# Fitting a minibinder to the Blumeria effector CSEP0063

A methionine sits near the end of a helix in CSEP0063, a putative effector protein from Blumeria, offering its flexible, oily side chain to a partner. Our starting design, a 65-residue minibinder, gathers several hydrophobic side chains around it.

Target sequence: MKIQNMKWFIALMFTPKFAYADYVFNCYGLDVTRELIRRAYLLSMNGYVPDYPVITSISYLYNNEPIGIFPILGDDETSIAAELYRPFLIWSQSFLDWGVYFLGDNGYEICYKNPAYNGYTFRQIAFGNL

Starting binder: MKKITPENVKMFKNMLKIIEESDDKEEAISLVEELLKQNEGRDDDEWARYAKEDLEELLKKLKSQ

The predicted pose of the binder on its target:
């Protein structure tokens, strides 16, 4: 096998398979994408949504450390009508602990994380060229 | 965040550090420019005015490196 043909086969076999509609978290069938996470982060920094981010501590999250909480907003959303039954971006101050949580009747529940994003930092997921 | 409080400021500064510590300076500059663009027309919002000052300072720092 020529070396040039070997490279072509190797490139085909190892090409990433992640395509359109790539979710990072799924919350009861609601896909939370890299773009939605990035949008929530950016809007949280500018105080764009009234009363958010919420900065607090929750006893069962991240060893009761100070955390930020901001709703995952769709492209056209500038406010929320209700907090229940929607996803939130939650982070510790360093972003070493972070995730997308669904606010239900019993509090914040971590959504299902796509294992394709295991080992990536928040910065890589929200802002990186993956 | 509507109020300028020590807690809100600390959280914001930590979030800015994530951007500043990027290995990709062009990415960091682009992100700060996007934040400044999102802040356009919000001069009547106290937090937006505060955030703008820090964002402009960070942009200047990133461009000088």
């Amino acid at each position: 096998m020529k070396i040039q043909n070997m490279k072509w086969f190797i490139a085909l076999m190892f090409t990433p398979k992640f395509a359109y509609a790539d979710y990072v978290f799924n919350c009861y069938g609601l896909d939370v994408t890299r773009e939605l996470i990035r949008r929530a982060y950016l809007l949280s920094m500018n105080g764009y949504v009234p009363d958010y981010p919420v900065i607090t501590s929750i006893s069962y999250l991240y060893n009761n450390e100070p955390i930020g909480i901001f709703p995952i907003l769709g492209d056209d959303e500038t406010s929320i009508a209700a907090e229940l039954y929607r996803p939130f971006l939650i982070w510790s101050q360093s972003f070493l602990d972070w995730g997308v949580y669904f606010l239900g009747d019993n509090g914040y529940e971590i959504c299902y994380k796509n294992p394709a994003y295991n080992g990536y930092t928040f910065r890589q997921i929200a802002f990186g060229n993956l | 965040m509507k109020k300028i409080t020590p807690e809100n400021v600390k959280m914001f500064k930590n979030m800015l550090k994530i951007i500043e510590e990027s290995d990709d300076k062009e990415e960091a500059i682009s992100l700060v420019e996007e934040l400044l663009k999102q802040n356009e027309g919000r001069d009547d919002d106290e937090w937006a005015r505060y955030a703008k000052e820090d964002l402009e300072e960070l942009l200047k720092k990133l461009k000088s490196q």

All structures and binding outcomes here are computed, and none has been measured. The methionine is the target's Met45. Every substitution is made in the binder and judged against the parent, the best design so far, which stays in place until a variant beats it.

## Helix 1 and the loop after helix 2

What does Met11→Ser do to the interaction with the target?

Result: It is predicted to loosen it sharply. In the parent, Met11 extends from helix 1 to the target's Ile55, Ile67, Trp91 and Gln93. Serine is probably too short and polar to cover this largely hydrophobic patch.

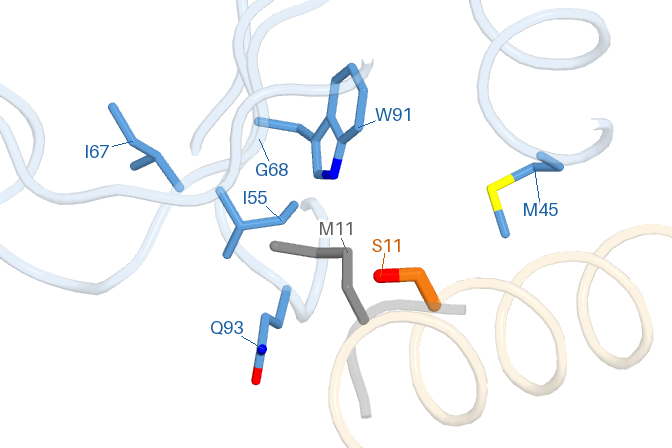
Met11→Ser, with the old side chain gray, the new one orange, and target residues including Ile55, Ile67 and Trp91 blue. Only one of the repeated predictions is pictured each time, with dashes for its possible hydrogen bonds; the text counts only contacts that most of the models share.

What is Asn14→Glu likely to do to binding?

Result: Diminish it greatly, by prediction. Asn14, one helical turn along, hydrogen-bonds to the target's Gln93. Its amide can both donate and accept hydrogen bonds, whereas charged glutamate only accepts, which may break the pairing.

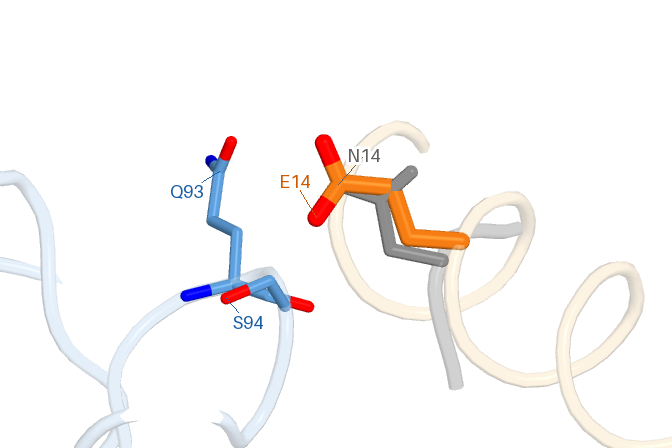
Asn14→Glu, overlaid on the parent's pose, beside target Gln93 and Ser94.

Does Ile18→Ala/Asn39→Gln damage binding?

Result: It does; predicted binding suffers badly. The parent's Ile18 rests against the target's Phe95 and Arg123, while Asn39, on binder helix 2, only grazes target Asn46. Alanine removes packing surface and glutamine lengthens the side chain, but this trial cannot separate their effects.

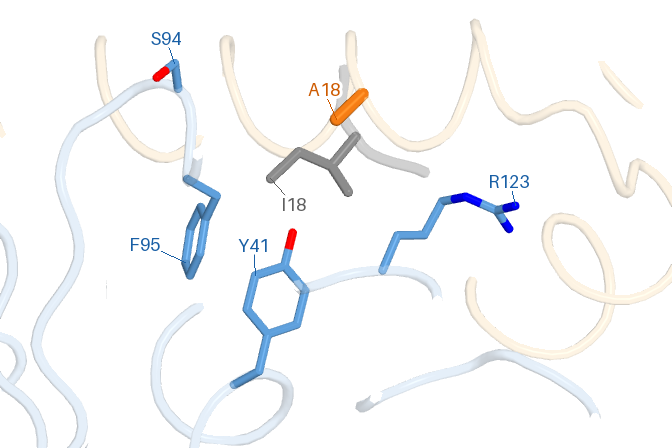
Ile18→Ala, overlaid on the parent's pose, near target Tyr41, Phe95 and Arg123.

How does Arg42→Ala affect the interaction?

Result: The modelled interaction becomes much looser. From the loop after helix 2, the binder's Arg42 hydrogen-bonds to the target backbone at Asn46 and Gly47 and lies against Asn46 and Tyr48. Alanine's methyl group has neither the reach nor the donors, a plausible reason for the loss.

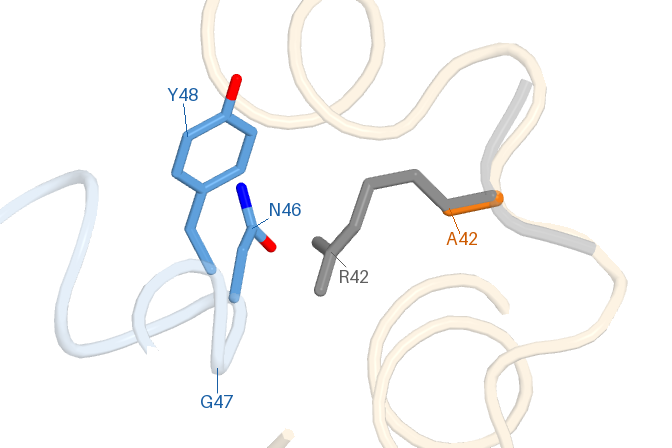
Arg42→Ala, overlaid on the parent's pose, with target Asn46, Gly47 and Tyr48.

What is Ile18→Ala likely to do on its own?

Result: It is expected to diminish binding greatly, even with the binder's Asn39 intact. Alanine presumably cannot span the gap from helix 1 to the target's Phe95 and Arg123 as isoleucine does.

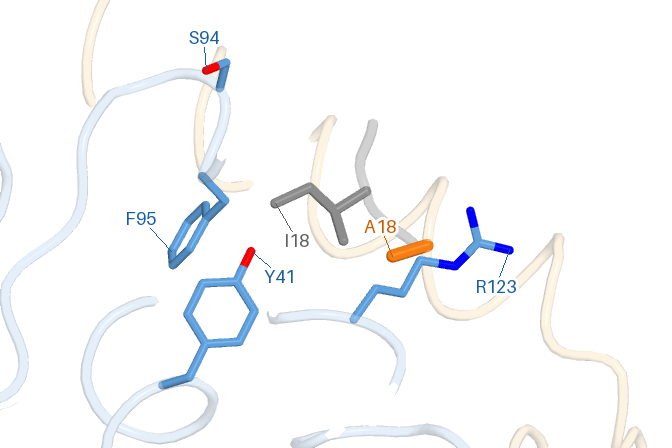
Ile18→Ala among target Tyr41, Ser94, Phe95 and Arg123.

## Around the target's Phe127 and Arg38

Does Ser22→Phe harm binding?

Result: It doesn't; predicted binding is about the same, and the parent stays. Ser22, in the loop after helix 1, just brushes target Arg123, whereas phenylalanine leans on both Arg123 and Phe127. Binder Ile18 also picks up target Tyr41. However, binder Glu27 loses target Phe127, and binder Glu34 loses its salt bridge to target Arg38, so gains and losses may cancel.

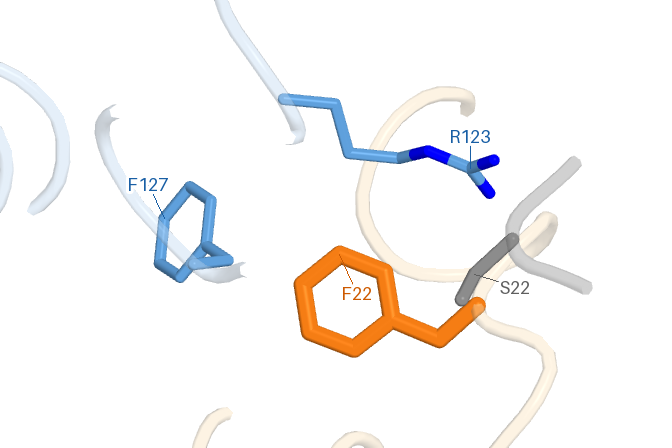
Ser22→Phe beside target Arg123 and Phe127.

What does Leu31→Thr do to the interaction?

Result: It tightens the predicted interaction, and this variant becomes the parent. Leu31, on helix 2, touches the target's Leu42 and Phe127. Threonine gives up Leu42, keeps Phe127 and hydrogen-bonds to target Arg38, while binder Asn39 gains a hydrogen bond to target Asn46. With both a methyl and a hydroxyl, threonine seems suited to this border between oily and charged surfaces.

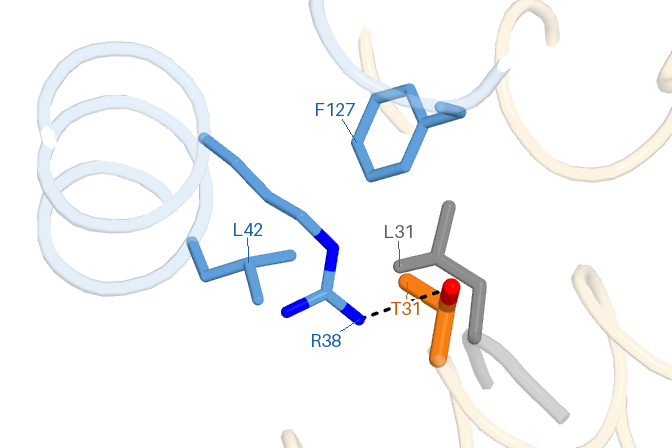
Leu31→Thr with target Arg38, Leu42 and Phe127.

## The flanks of the interface

What is Lys2→Glu/Lys10→Arg likely to do to binding?

Result: Predicted binding falls steeply. The parent's Lys2, near the N-terminus, lies against target Pro53, and its Lys10 has only a glancing contact with target Gln93. One substitution reverses a charge and the other enlarges a positive group. These sparse contacts don't explain the loss, and neither change is tested alone.

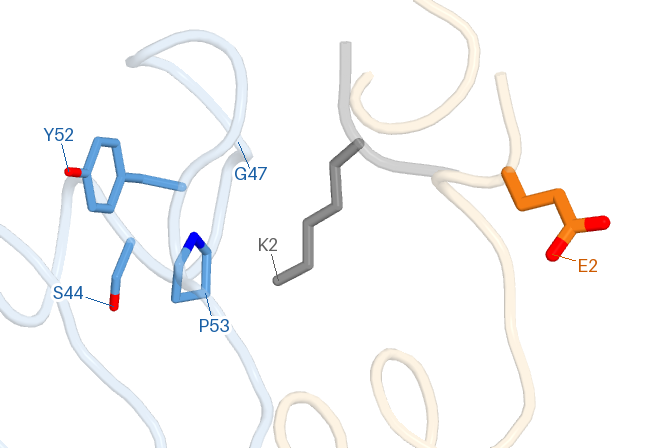
Lys2→Glu, overlaid on the parent's pose, near target Ser44, Gly47, Tyr52 and Pro53.

Does Arg42→Ser damage binding?

Result: It does; computed binding suffers severely. In this parent, Arg42 still bonds to the target backbone at Asn46 and Gly47 and rests on Tyr48. Serine can form hydrogen bonds yet fares as poorly as alanine, suggesting that polarity is insufficient without arginine's length or charge.

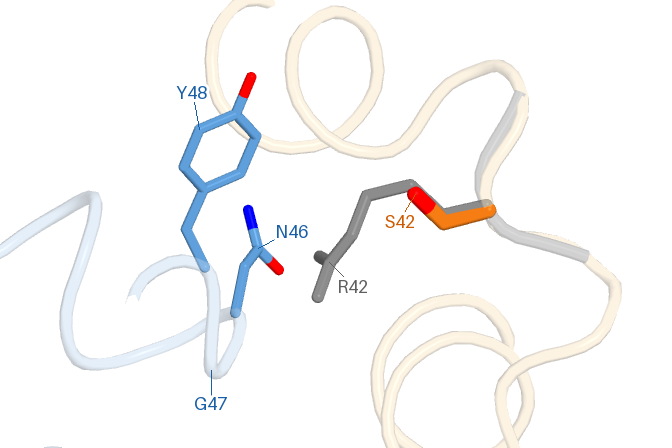
Arg42→Ser, overlaid on the parent's pose, with target Asn46, Gly47 and Tyr48.

What does Ile18→Ala/Glu34→Asp do to the interaction?

Result: It is predicted to loosen it greatly. Binder Ile18 now meets the target's Tyr41, Phe95 and Arg123. On helix 2, binder Glu34 forms a salt bridge with target Arg38 and touches Leu42. The shorter aspartate might strain that bridge, but Ile18→Ala was already costly alone, so aspartate's share is unknown.

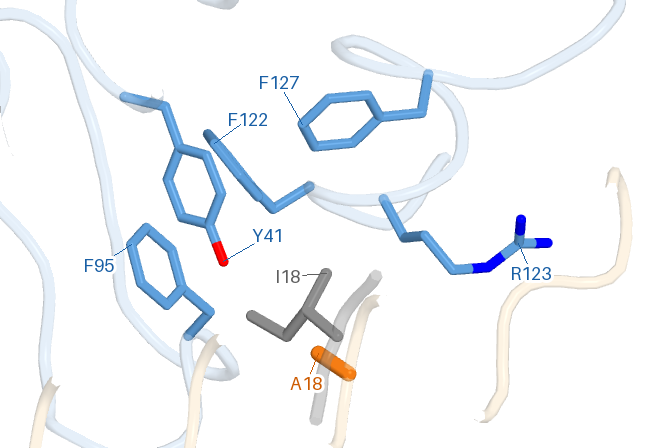
Ile18→Ala, overlaid on the parent's pose, with target residues including Tyr41, Phe95 and Arg123.

## Facing the target's Met45 and Asn46

What is Asn39→Leu likely to do to binding?

Result: A large drop is predicted. The parent's Asn39 sits against target Asn46 and hydrogen-bonds to it. Leucine is similar in size but its side chain cannot make that bond, which points to polarity as the missing ingredient.

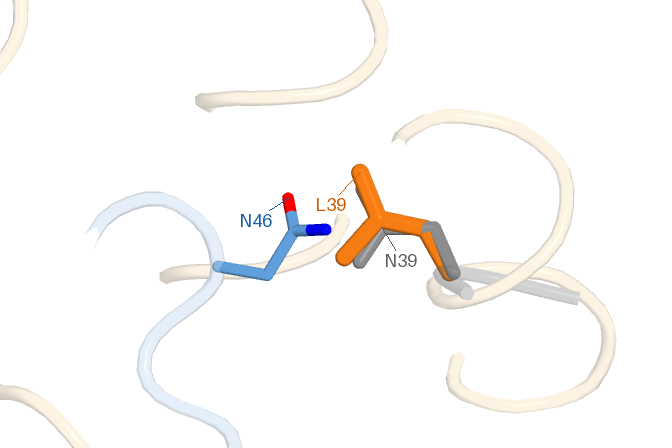
Asn39→Leu, overlaid on the parent's pose, beside target Asn46.

Does Leu16→Phe hurt binding?

Result: It does; predicted binding suffers, though less drastically than in the previous trial. Leu16, on helix 1, nestles against target Met45. Phenylalanine is also hydrophobic, so the trouble may be its larger, rigid ring, although the variant cannot be placed reliably enough to tell.

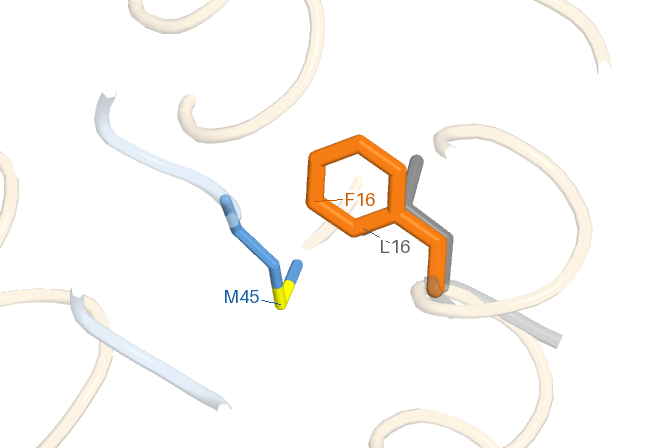
Leu16→Phe next to target Met45.

How does Trp47→Phe change the interaction?

Result: It loosens the modelled interaction considerably. Trp47 reaches from helix 3 to touch target Asn46 and hydrogen-bond to the backbone of Met45. Phenylalanine is aromatic too, but smaller and without the ring NH, so it probably forfeits that anchor.

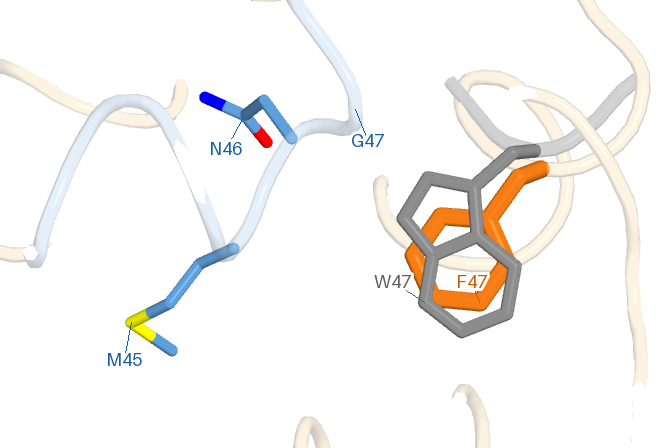
Trp47→Phe, overlaid on the parent's pose, with target Met45, Asn46 and Gly47.

What is Asn39→Phe likely to do to binding?

Result: Diminish it sharply, according to the prediction. Like leucine, phenylalanine removes the amide that bonds to target Asn46. Extra nonpolar surface apparently cannot replace a hydrogen-bonding partner here.

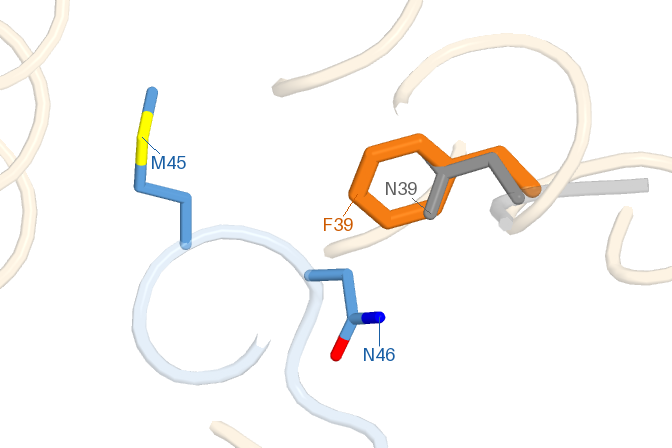
Asn39→Phe beside target Met45 and Asn46.

## From the target's Tyr41 to Ile55

Does Ile18→Asn/Asn39→His damage binding?

Result: It doesn't; predicted binding improves greatly, and both substitutions pass into the parent. Where Ile18 pressed against the target's Tyr41, Phe95 and Arg123, asparagine hydrogen-bonds to Tyr41 and touches Arg123 and Phe127. Binder His39 preserves the contact and hydrogen bond with target Asn46 and adds a bond to its backbone.

The whole binder also shifts. Its Met11 trades the target's Ile55, Trp91 and Gln93 for Met45, its Lys2 bonds to the backbone of that methionine, and its Phe12 reaches target Asn46. Better-matched polar groups may favor this new seating, but neither substitution can take the credit alone.

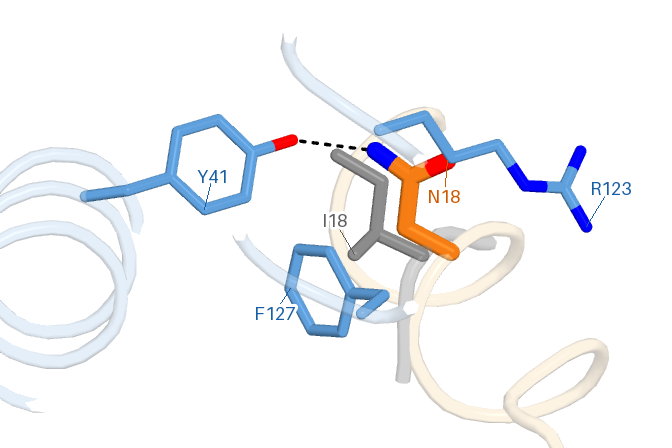
Ile18→Asn, with the old binder overlaid on the new pose, near target Tyr41, Arg123 and Phe127.

What does Asn8→Thr do to the interaction?

Result: It is predicted to tighten it, and the substitution is kept. In the shifted parent, Asn8 on helix 1 has no consistent target partner. Threonine settles against target Ile55, plausibly because its methyl group suits that hydrophobic neighbor. Meanwhile, binder Lys2 exchanges hydrogen bonds to the target backbone at Ser44 and Met45 for one at Gly47 and lies along Met45 and Pro53. Binder Phe12 lets go of target Asn46.

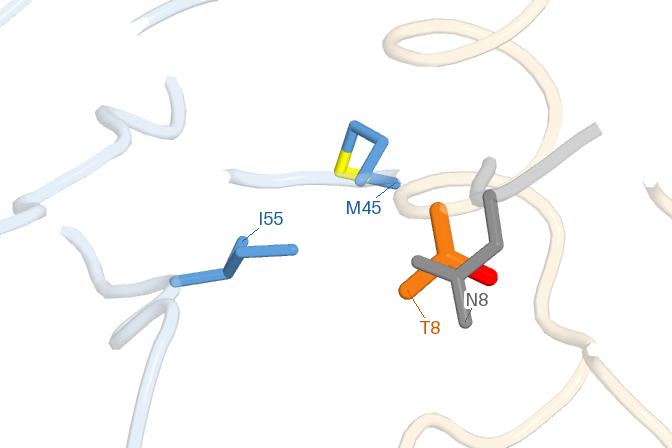
Asn8→Thr with target Met45 and Ile55.

## The whole interface

The best design carries Asn8→Thr/Ile18→Asn/Leu31→Thr/Asn39→His. It is predicted to bind far better than the start, with a confidently modelled interface.

Final binder: MKKITPETVKMFKNMLKNIEESDDKEEAISTVEELLKQHEGRDDDEWARYAKEDLEELLKKLKSQ

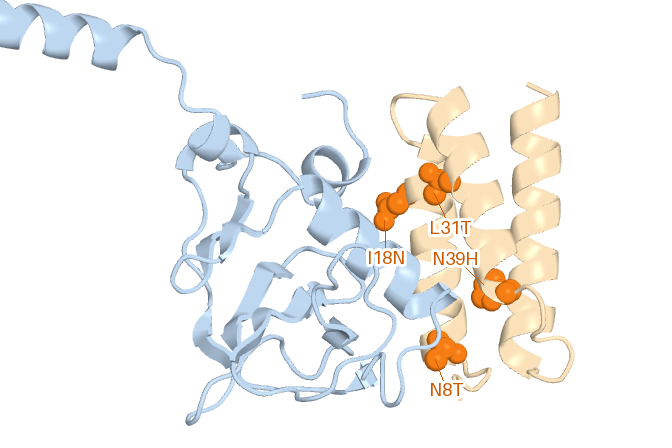
The final complex, with the target pale blue, the binder pale orange and the side chains that differ from the start as orange spheres.

What does this target want from a binder? The predictions favor a hydrophobic center surrounded by well-placed hydrogen bonds. In the final model, the binder's Met11, Phe12, Met15 and Trp47 enclose target Met45, while its Ile19 and Leu35 cover target Leu42. Binder position 11 favors a long nonpolar side chain, position 8 a threonine against target Ile55, and position 47 a tryptophan that can bond to the target backbone.

Around that center, the predictions favor binder Thr31 facing target Arg38, and the binder pair Asn18 and His39, the first bonding to target Tyr41 and Arg123, the second to target Asn46 and Tyr48. They also favor keeping the binder's long Arg42, which ends up resting on target Tyr48.

They argue against very small side chains at binder positions 11, 18 and 42, nonpolar ones at 39, glutamate at 14, phenylalanine at 16 or 47, and the combination Lys2→Glu/Lys10→Arg.